# Antibody recognition of a glutaredoxin domain

The target is a glutaredoxin domain-containing protein from Bacillaceae.

Target sequence: MKITVYINPACNPCKALKHWLWKNNVEFIEKDVINDESAAQELRNLNVNFTPYTVIETADVKHEVSGTDIKKISEILSLDETVKGL

Starting antibody Fv, numbered sequentially along each chain: VH: EVQLVESGGGLVQPGGSLRLSCAASGFSFSFFYMNWVRQAPGKGLEWVGEIYSKIGGYTTHYAESVKGRFTISRDDSKNSLYLQMNSLKTEDTAVYYCAREAIKLASESDEEDDTAPWGQGTTVTVSS VL: DIVMTQTPLSLSVTPGQPASISCKSSQSLLSKTGITGLNWVLQKPGQSPQRLIYEASKRDSGVPDRFSGSGSGTDFTLKISRVEAEDVGVYYCMQDFKPWTFGQGTKLEIK

The two are predicted to dock like this:
């Protein structure tokens, strides 16, 4: 499973999402669309012009999550706050 | 200037209730997780609980010693954090601090987000 | 819960001499993102706690470079290369990888 998060480093919602992922011990690839043109092009190829944007790829399915919808991300990743408290 | 100011401490009898407040200023309060930490007289620091930001779903977690008796809430429009303490026990006697959780993975250009400020504390005494 | 164990619990140091405080966690504090959730906090007499070190080895702004943190996984060390009178207080290691837990504290005094 591969998780990619497209971010603007100065964006408060982006910072909050990264912190939430850290709190849940979620491994992800951060792609900075301001300082990395390759990342910016990837986001344009997805027809997205805003951040944060999360792409979750499993063997068979690709999920795309706009903004800070942590409920959606939690559902896709099957996160449980009780289990994560380990 | 980032500031956290606790208030609402006092003397209360066992079984009583008390509501603590923490007034925040100088930062975008709504984006930060907040923690309550207490220190009994002559003892070390003990975590009480936390509340996530709105983006974090306002998720709360509590130390086992206070679970079911204490409730953490926040009002982002007032930049305020609260601790409702019910069914107080003598072992709840402590100085209570609010503390801002630093944002991990913050950019280097935003060093303020990496700081972890604490308030001055407010004293709660639970005694007959 | 992640248990944090500090040694020693008390330390008396001649001014100008080094000091070293050990902290061991019951679980690894290294996240999958490569961030180590280990902090060192100082409480000076009569004051509220203040963070000195975060991510095991990074100094907060304004912390003198005589303070250094090291370690990884479960074993961590705070060193003061030359203790000064202003360094007196109680030093706590604490982890923020999970719901926060603190070590017992190490009281540093001047001999």
């Amino acid at each position: 499973m591969k998780i990619t998060v497209y971010i603007n480093p100065a964006c408060n919602p982006c910072k909050a999402l990264k912190h939430w992922l850290w709190k849940n011990n979620v491994e992800f690839i951060e792609k900075d669309v301001i300082n990395d043109e390759s990342a910016a092009q990837e986001l344009r190829n997805l027809n997205v012009n805003f951040t944060p944007y999360t792409v979750i790829e499993t063997a068979d399915v690709k999920h795309e999550v706009s903004g800070t919808d942590i409920k959606k991300i939690s559902e896709i990743l099957s996160l449980d706050e009780t289990v994560k408290g380990l | 200037e980032v500031q956290l100011v606790e208030s609402g401490g006092g003397l209360v009898q066992p079984g009583g209730s008390l509501r603590l407040s923490c007034a925040a200023s100088g930062f975008s309060f709504s984006f930060f997780y907040m923690n309550w930490v207490r220190q009994a007289p002559g003892k070390g620091l003990e975590w009480v609980g936390e509340i996530y930001s709105k983006i974090g779903g306002y998720t709360t977690h509590y130390a086992e010693s206070v679970k079911g008796r204490f409730t953490i809430s926040r009002d982002d429009s007032k930049n305020s954090l609260y601790l409702q303490m019910n069914s107080l026990k003598t072992e709840d006697t402590a100085v209570y601090y609010c503390a801002r959780e630093a944002i991990k993975l913050a950019s280097e250009s935003d060093e303020e987000d990496d700081t972890a400020p604490w308030g001055q504390g407010t004293t709660v005494t639970v005694s007959s | 819960d992640i248990v944090m164990t500090q040694t020693p619990l008390s330390l008396s140091v001649t001014p100008g001499q080094p000091a070293s405080i050990s902290c061991k966690s019951s679980q690894s504090l290294l996240s999958k993102t490569g961030i180590t959730g280990l902090n060192w906090v100082l409480q000076k007499p009569g004051q509220s706690p203040q963070r000195l070190i975060y991510e095991a080895s990074k100094r907060d702004s304004g912390v003198p470079d005589r303070f250094s943190g090291s370690g990884s996984g479960t074993d961590f060390t705070l060193k003061i290369s030359r203790v000064e009178a202003e360094d007196v207080g109680v030093y706590y290691c604490m982890q923020d990888f999970k719901p926060w837990t603190f070590g017992q504290g190490t009281k540093l005094e001047i001999k």

All structures and binding outcomes described here are computed predictions, and none has been measured.

## The loops facing target Asn25 and Asn12

Trial 1 makes the light-chain substitution F97W in CDR-L3, where Phe97 rests against target Trp22 and Asn25. The result is a large predicted loss, and the starting design remains the baseline, the best design so far. The variant cannot be placed reliably on the target, perhaps because the larger indole ring does not fit the space that holds a phenyl ring.

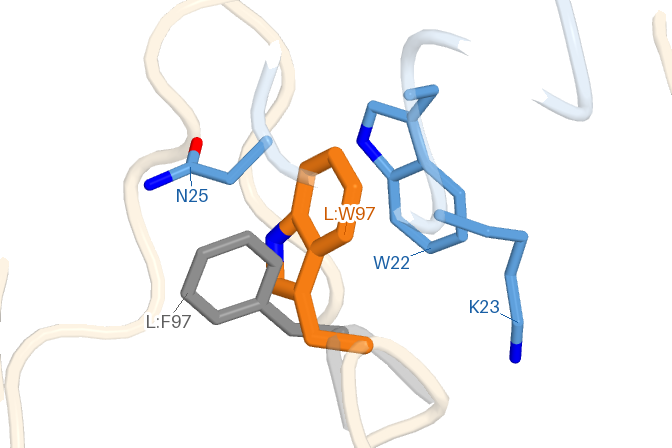
Light-chain F97W, overlaid on the baseline pose near target Trp22, Lys23 and Asn25, with the old side chain gray, the new one orange and the target residues blue. Here and below, any dashes link polar atoms that lie close in one sampled model; the text counts only contacts that most of the models share.

Trial 2 introduces heavy-chain A106V in CDR-H3, where Ala106 has no persistent contact with the target. The substitution is computed to be favorable and joins the baseline. Val106 makes no lasting contact either, but the backbone of light-chain Asp96 gains a hydrogen bond to target Lys23, while heavy-chain Lys104 stops packing against target His19. The effect is probably indirect, with the branched valine restricting the shape of the loop.

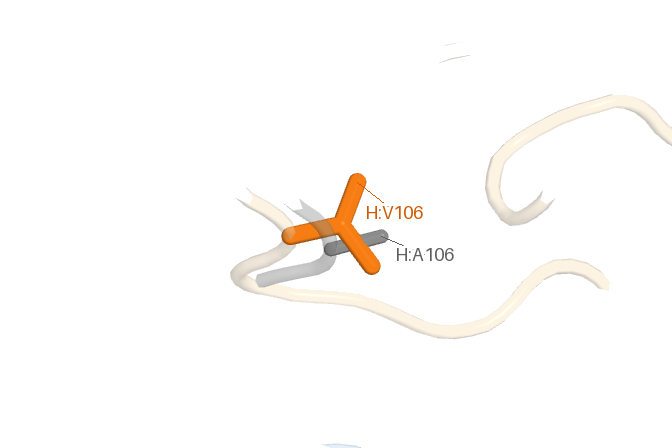
Heavy-chain A106V, with no target residue near enough to be drawn.

Trial 3 pairs heavy-chain F31Y with light-chain K32N. Phe31 lies against target Asn12 and Pro13, while Lys32 contacts target Asn25 and Glu27 and hydrogen-bonds to Asn25 through its own backbone. The pair is predicted to be severely damaging. No dependable binding geometry emerges, so the cause could be the added hydroxyl, the missing lysine or both.

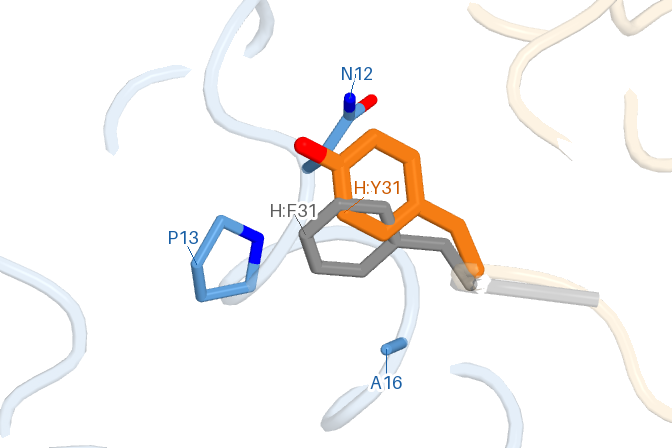
Heavy-chain F31Y, overlaid on the baseline pose beside target Asn12, Pro13 and Ala16.

Trial 4 makes light-chain K32S alone, replacing the same lysine beside target Asn25 and Glu27. A large predicted loss follows. The antibody sits differently on the target, and Ser32 holds no stable contact. Serine can make the same backbone bonds as lysine, which suggests that the long side chain, or its positive charge near Glu27, helps position this loop.

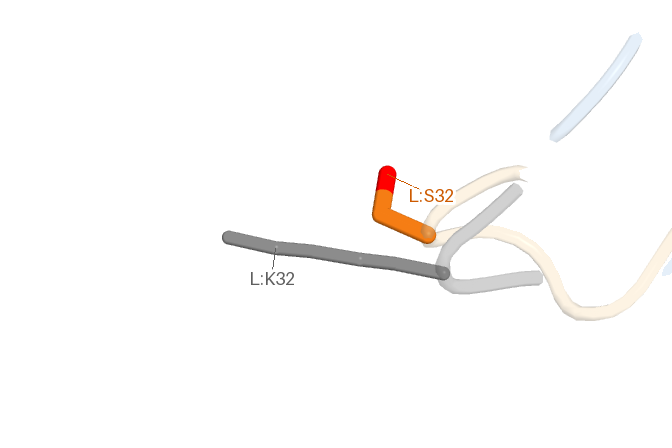
Light-chain K32S, with the baseline overlaid on the variant's pose and no target residue near enough to be drawn.

## Around target His19, Trp22 and Lys23

Trial 5 combines heavy-chain S28T and light-chain D96E. Ser28 only grazes target Asn12, and the Asp96 backbone hydrogen-bonds to target Lys23. The combination is computed to be unfavorable. Both new residues keep those contacts, but CDR-H3 changes its grip. Heavy-chain Leu105 loses its backbone bond to target Lys18 and its contact with Phe28, and meets target Lys15, against which heavy-chain Asp110 no longer packs. Even conservative substitutions can apparently disturb another loop.

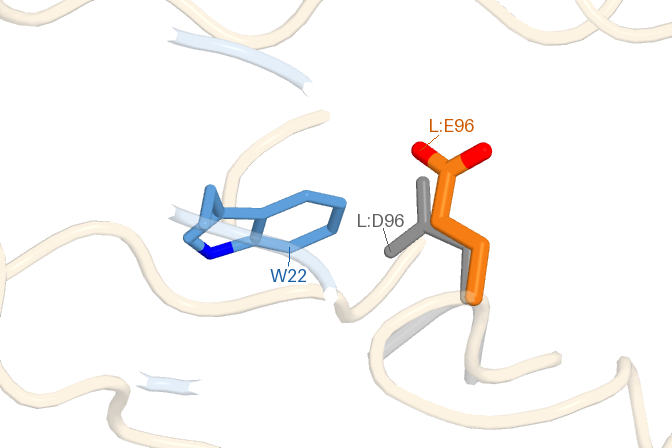
Light-chain D96E beside target Trp22.

In trial 6, light-chain D96E accompanies heavy-chain Y52R. Both original residues engage target Lys23, Asp96 by its backbone bond and Tyr52 by packing. This variant is predicted to be strongly damaging, and its position on the target is uncertain. An arginine beside a lysine could introduce charge repulsion, although the trial does not separate the two substitutions.

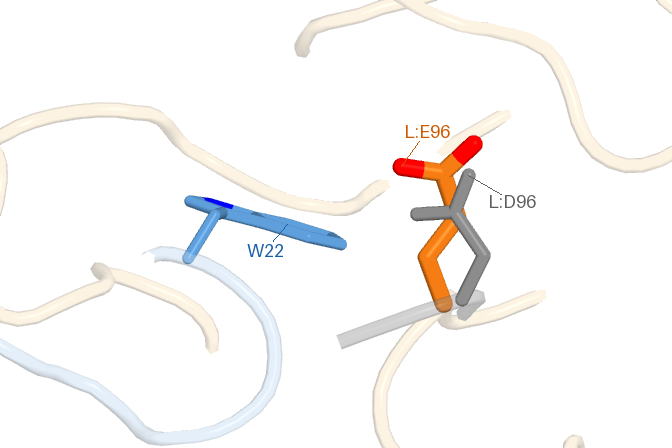
Light-chain D96E, overlaid on the baseline pose near target Trp22.

Trial 7 replaces two aromatic residues through heavy-chain Y33H and light-chain F97M. Tyr33 sits against target His19 and Lys23, and Phe97 against target Trp22 and Asn25. The outcome is a predicted loss. In an altered pose, His33 contacts Lys23 and hydrogen-bonds to that residue's backbone but leaves His19, while Met97 retains only Trp22. The new bond may not repay the lost packing.

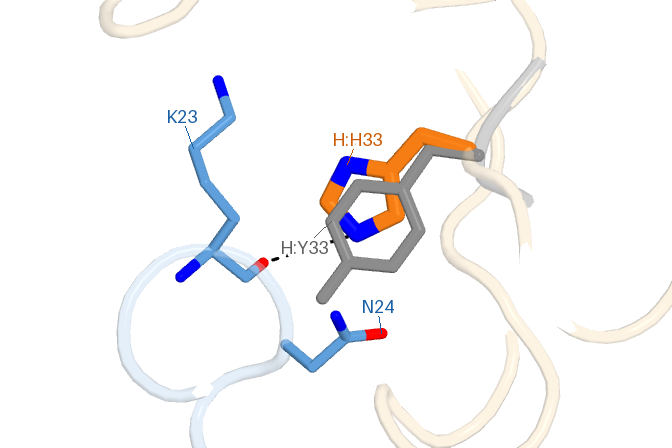
Heavy-chain Y33H near target Lys23 and Asn24, with the baseline overlaid on the variant's pose.

Trial 8 tests heavy-chain E101Y. Glu101 lies against target His19, hydrogen-bonds to it and forms a salt bridge with target Lys23. The substitution is computed to be highly unfavorable, and no convincing complex is modelled. Tyrosine is neutral and bulky, so it probably removes the charge pairing while crowding the center of the interface.

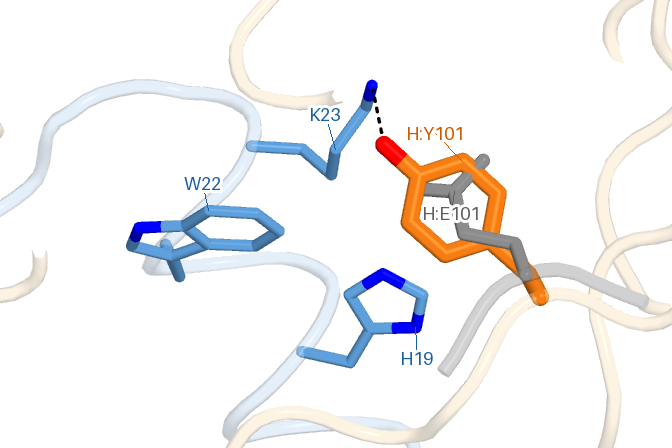
Heavy-chain E101Y with target His19, Trp22 and Lys23.

Trial 9 joins heavy-chain Y33W to light-chain S31L. Tyr33 contacts target His19 and Lys23, while Ser31 touches target Trp22 and hydrogen-bonds to it. Together they give a predicted loss. Trp33 keeps the tyrosine's partners, and Leu31 meets target Trp22 and Asn25 without the hydrogen bond. Elsewhere, heavy-chain Ser28 gains a hydrogen bond to target Asn12, and heavy-chain Ile55 leaves target Ala16. Either the added bulk or the missing serine hydroxyl could be responsible.

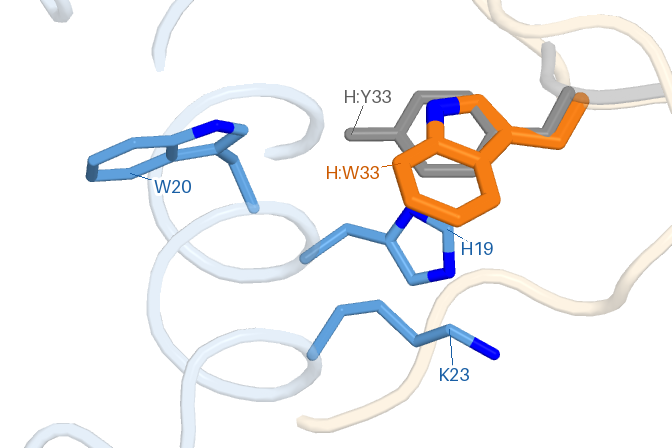
Heavy-chain Y33W with target His19, Trp20 and Lys23.

## CDR-H3 and the neighboring light-chain loop

Trial 10 makes heavy-chain S107D, at a serine that just brushes target Pro9. The predicted loss is large. The variant has no well-defined placement, so there are no contacts from which to explain the result.

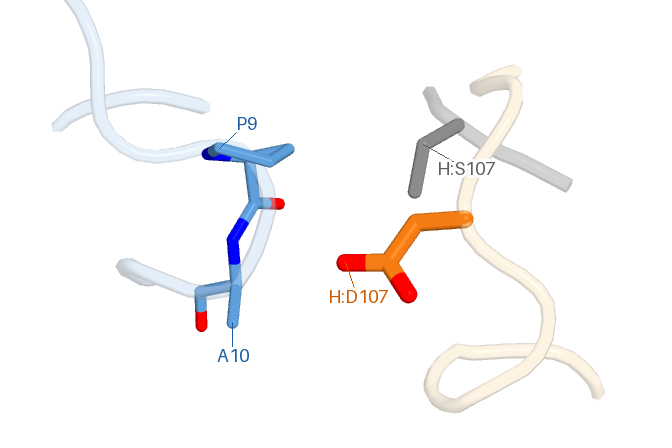
Heavy-chain S107D, overlaid on the baseline pose near target Pro9 and Ala10.

Trial 11 brings together heavy-chain I103L and light-chain T33N. In the baseline, Ile103 contacts target Lys15 and His19, and Thr33 leans on target Phe28. The pair is predicted to be advantageous, and both substitutions are carried forward. Leu103 keeps only His19, while Asn33 retains Phe28 and adds a hydrogen bond to the backbone of target Val26. Heavy-chain Lys104 again packs against His19, and light-chain Pro99 reaches target Gly85. The longer asparagine plausibly suits an accessible stretch of backbone, but neither substitution can be credited alone.

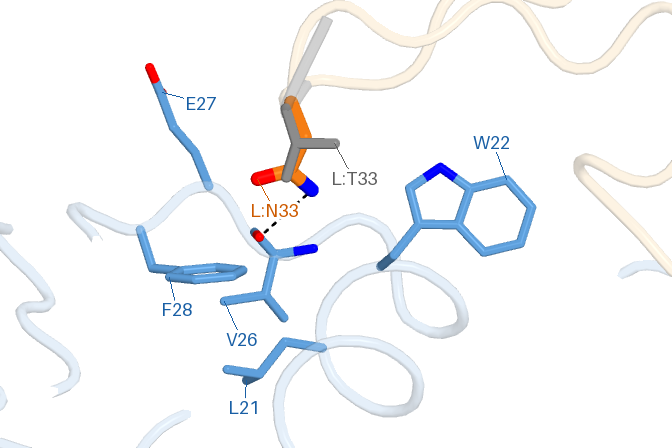
Light-chain T33N with target Leu21, Trp22, Val26, Glu27 and Phe28.

Trial 12 applies heavy-chain S107D to this new baseline, in which Ser107 has no consistent target contact. Here it is predicted to be tolerated, with essentially no change, and the baseline keeps serine. Asp107 rests on target Pro9, while light-chain Pro99 loses target Gly85. The contrast with trial 10 suggests that the effect of this aspartate depends on the surrounding loops.

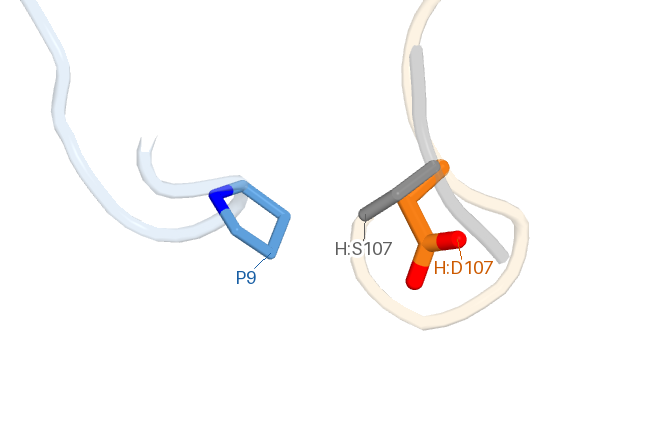
Heavy-chain S107D beside target Pro9.

## CDR-H2 and the surface around target Thr68

Trial 13 introduces heavy-chain I55M, where Ile55 nestles among target Pro13, Ala16 and Thr68. The computed effect is neutral, and the baseline stands. Met55 gives up Pro13, keeps Ala16 and Thr68, and extends to target Trp20 and Ile70. Light-chain Pro99 again loses target Gly85. The wider reach may be offset by these losses or by the cost of ordering a flexible side chain.

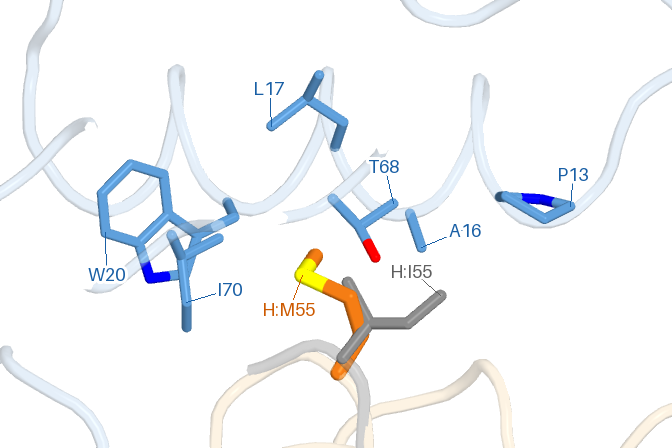
Heavy-chain I55M with target Pro13, Ala16, Leu17, Trp20, Thr68 and Ile70.

Trial 14 makes heavy-chain G57L, at a glycine in marginal contact with target Ile70. This yields a predicted gain and becomes the baseline. Leu57 now packs against Ile70, with no other contact changes. The likely benefit is that two aliphatic side chains bury hydrophobic surface that glycine leaves uncovered.

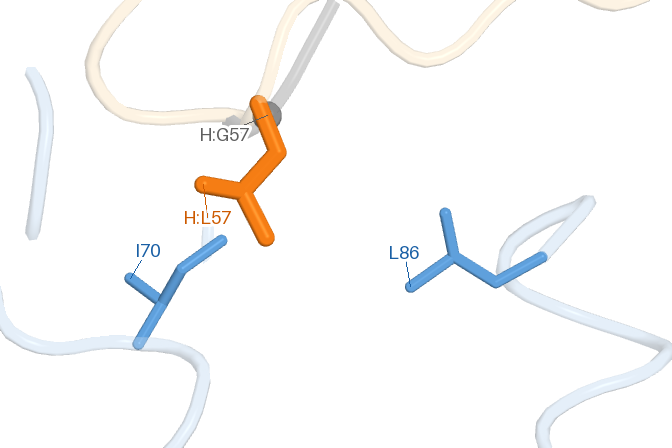
Heavy-chain G57L with target Ile70 and Leu86.

Trial 15 tests heavy-chain I55T, with Ile55 still against target Pro13, Ala16 and Thr68. Predicted binding is about unchanged, and the substitution is not kept. Thr55 holds Ala16 and Thr68 but loses Pro13. As with methionine, the Pro13 contact appears dispensable at this position.

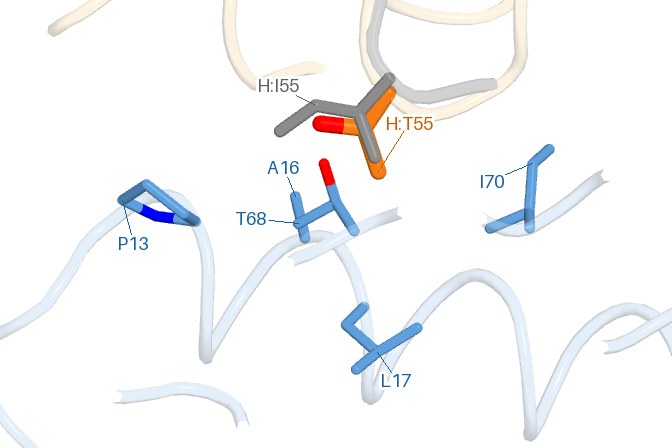
Heavy-chain I55T with target Pro13, Ala16, Leu17, Thr68 and Ile70.

Trial 16 combines heavy-chain T59H and K104I. Thr59 lightly touches target Leu86, while Lys104 lies along target His19 and Trp22 and bonds to His19 through its own backbone. The variant is computed to be unfavorable. His59 skims target Thr82 instead, and Ile104 preserves the lysine's contacts. These small differences do not explain the loss.

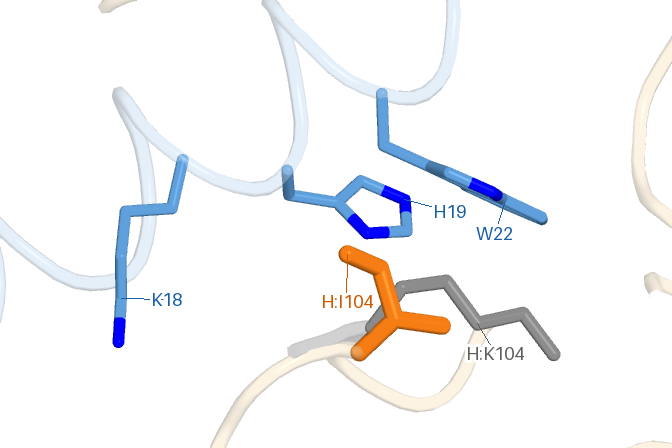
Heavy-chain K104I with target Lys18, His19 and Trp22.

## Packing along the target helix

Trial 17 makes light-chain F97L, replacing the ring that contacts target Trp22 and Asn25. It is predicted to be tolerated but no better, so Phe97 stays. Leu97 makes only glancing contact with Trp22, and light-chain Lys32 no longer packs against target Glu27. Taken with F97W, this suggests that the site accepts a smaller hydrophobic residue more readily than a larger one.

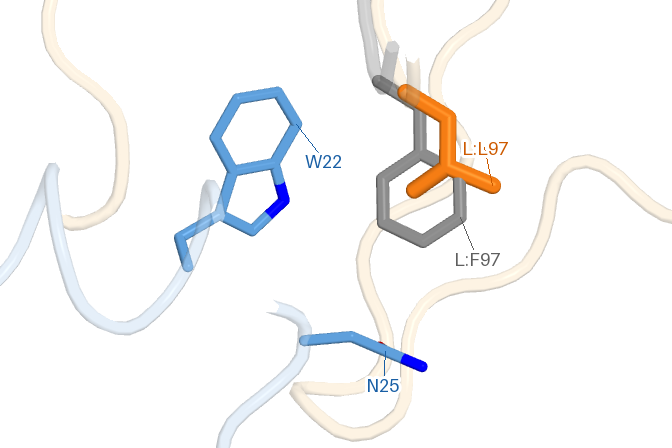
Light-chain F97L with target Trp22 and Asn25.

Trial 18 pairs heavy-chain F31L and I55F. Phe31 contacts target Asn12 and Pro13, and Ile55 contacts target Pro13, Ala16 and Thr68. The result is a predicted gain, and both substitutions are retained. Leu31 keeps Asn12 and exchanges Pro13 for target Lys15 and Ala16, while Phe55 keeps all the isoleucine's partners. Moving the aromatic ring from one loop to the other may improve their joint fit around Ala16, although the separate contributions are unknown.

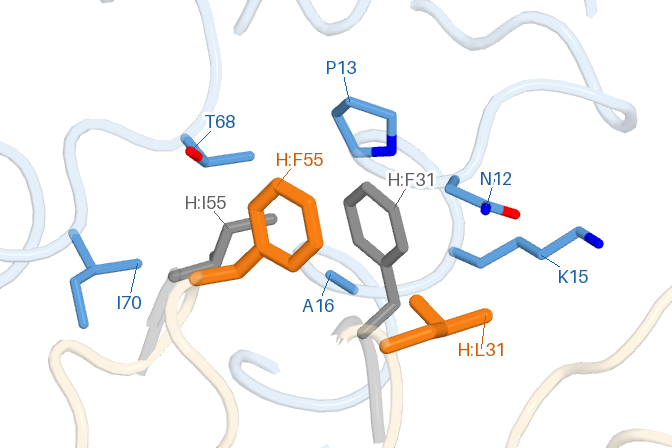
Heavy-chain I55F and F31L with target Asn12, Pro13, Lys15, Ala16, Thr68 and Ile70.

## The interface as a whole

The design from trial 18 is the best overall, with a large predicted gain over the start. It carries heavy-chain F31L, I55F, G57L, I103L and A106V, together with light-chain T33N, and its interface is modelled with confidence.

Final sequence: VH: EVQLVESGGGLVQPGGSLRLSCAASGFSFSLFYMNWVRQAPGKGLEWVGEIYSKFGLYTTHYAESVKGRFTISRDDSKNSLYLQMNSLKTEDTAVYYCAREALKLVSESDEEDDTAPWGQGTTVTVSS VL: DIVMTQTPLSLSVTPGQPASISCKSSQSLLSKNGITGLNWVLQKPGQSPQRLIYEASKRDSGVPDRFSGSGSGTDFTLKISRVEAEDVGVYYCMQDFKPWTFGQGTKLEIK

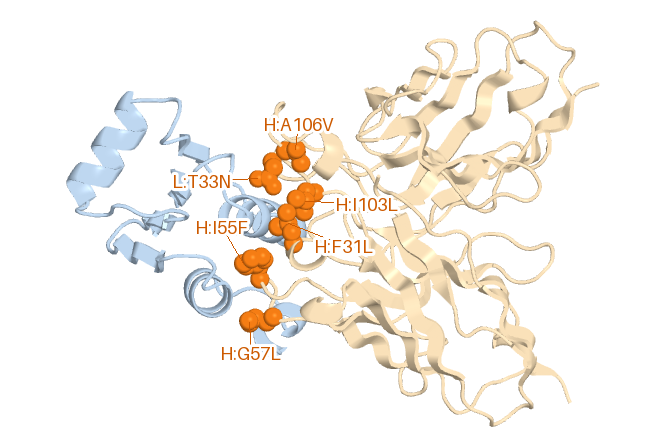
The whole final complex, with the target pale blue, the antibody pale orange and the side chains that differ from the start shown as orange spheres.

The predictions favor a binder that meets the target's lysine-rich helix with acidic side chains. Heavy-chain Glu50 and Glu101 pair with target Lys23, and heavy-chain Asp110 and Asp113 with target Lys15, although only Glu101 is tested by substitution. Heavy-chain Tyr33 and Tyr52 supply aromatic packing around Lys23, while heavy-chain Leu103, Lys104 and Leu105 cover target His19, Trp22, Lys18 and Phe28.

Around this center, the predictions favor fitted hydrophobic residues: leucine at heavy-chain 57 against target Ile70, and the combination of heavy-chain Leu31 and Phe55 around target Ala16. Position 55 also accepts methionine or threonine, and heavy-chain Val106 appears to help indirectly. The favored light-chain residues are a long, basic Lys32 near target Asn25 and Glu27, a polar Asn33 (tested only with heavy-chain Leu103) at the backbone of target Val26, and phenylalanine or leucine at position 97.

The clearest choices to avoid, by these predictions, are tyrosine at heavy-chain 101, serine at light-chain 32 and tryptophan at light-chain 97. Replacing heavy-chain Tyr33 or Tyr52, or lengthening light-chain Asp96, is suspect but tested only in pairs. Aspartate at heavy-chain 107 offers no predicted gain on either baseline and is computed to be highly unfavorable on one.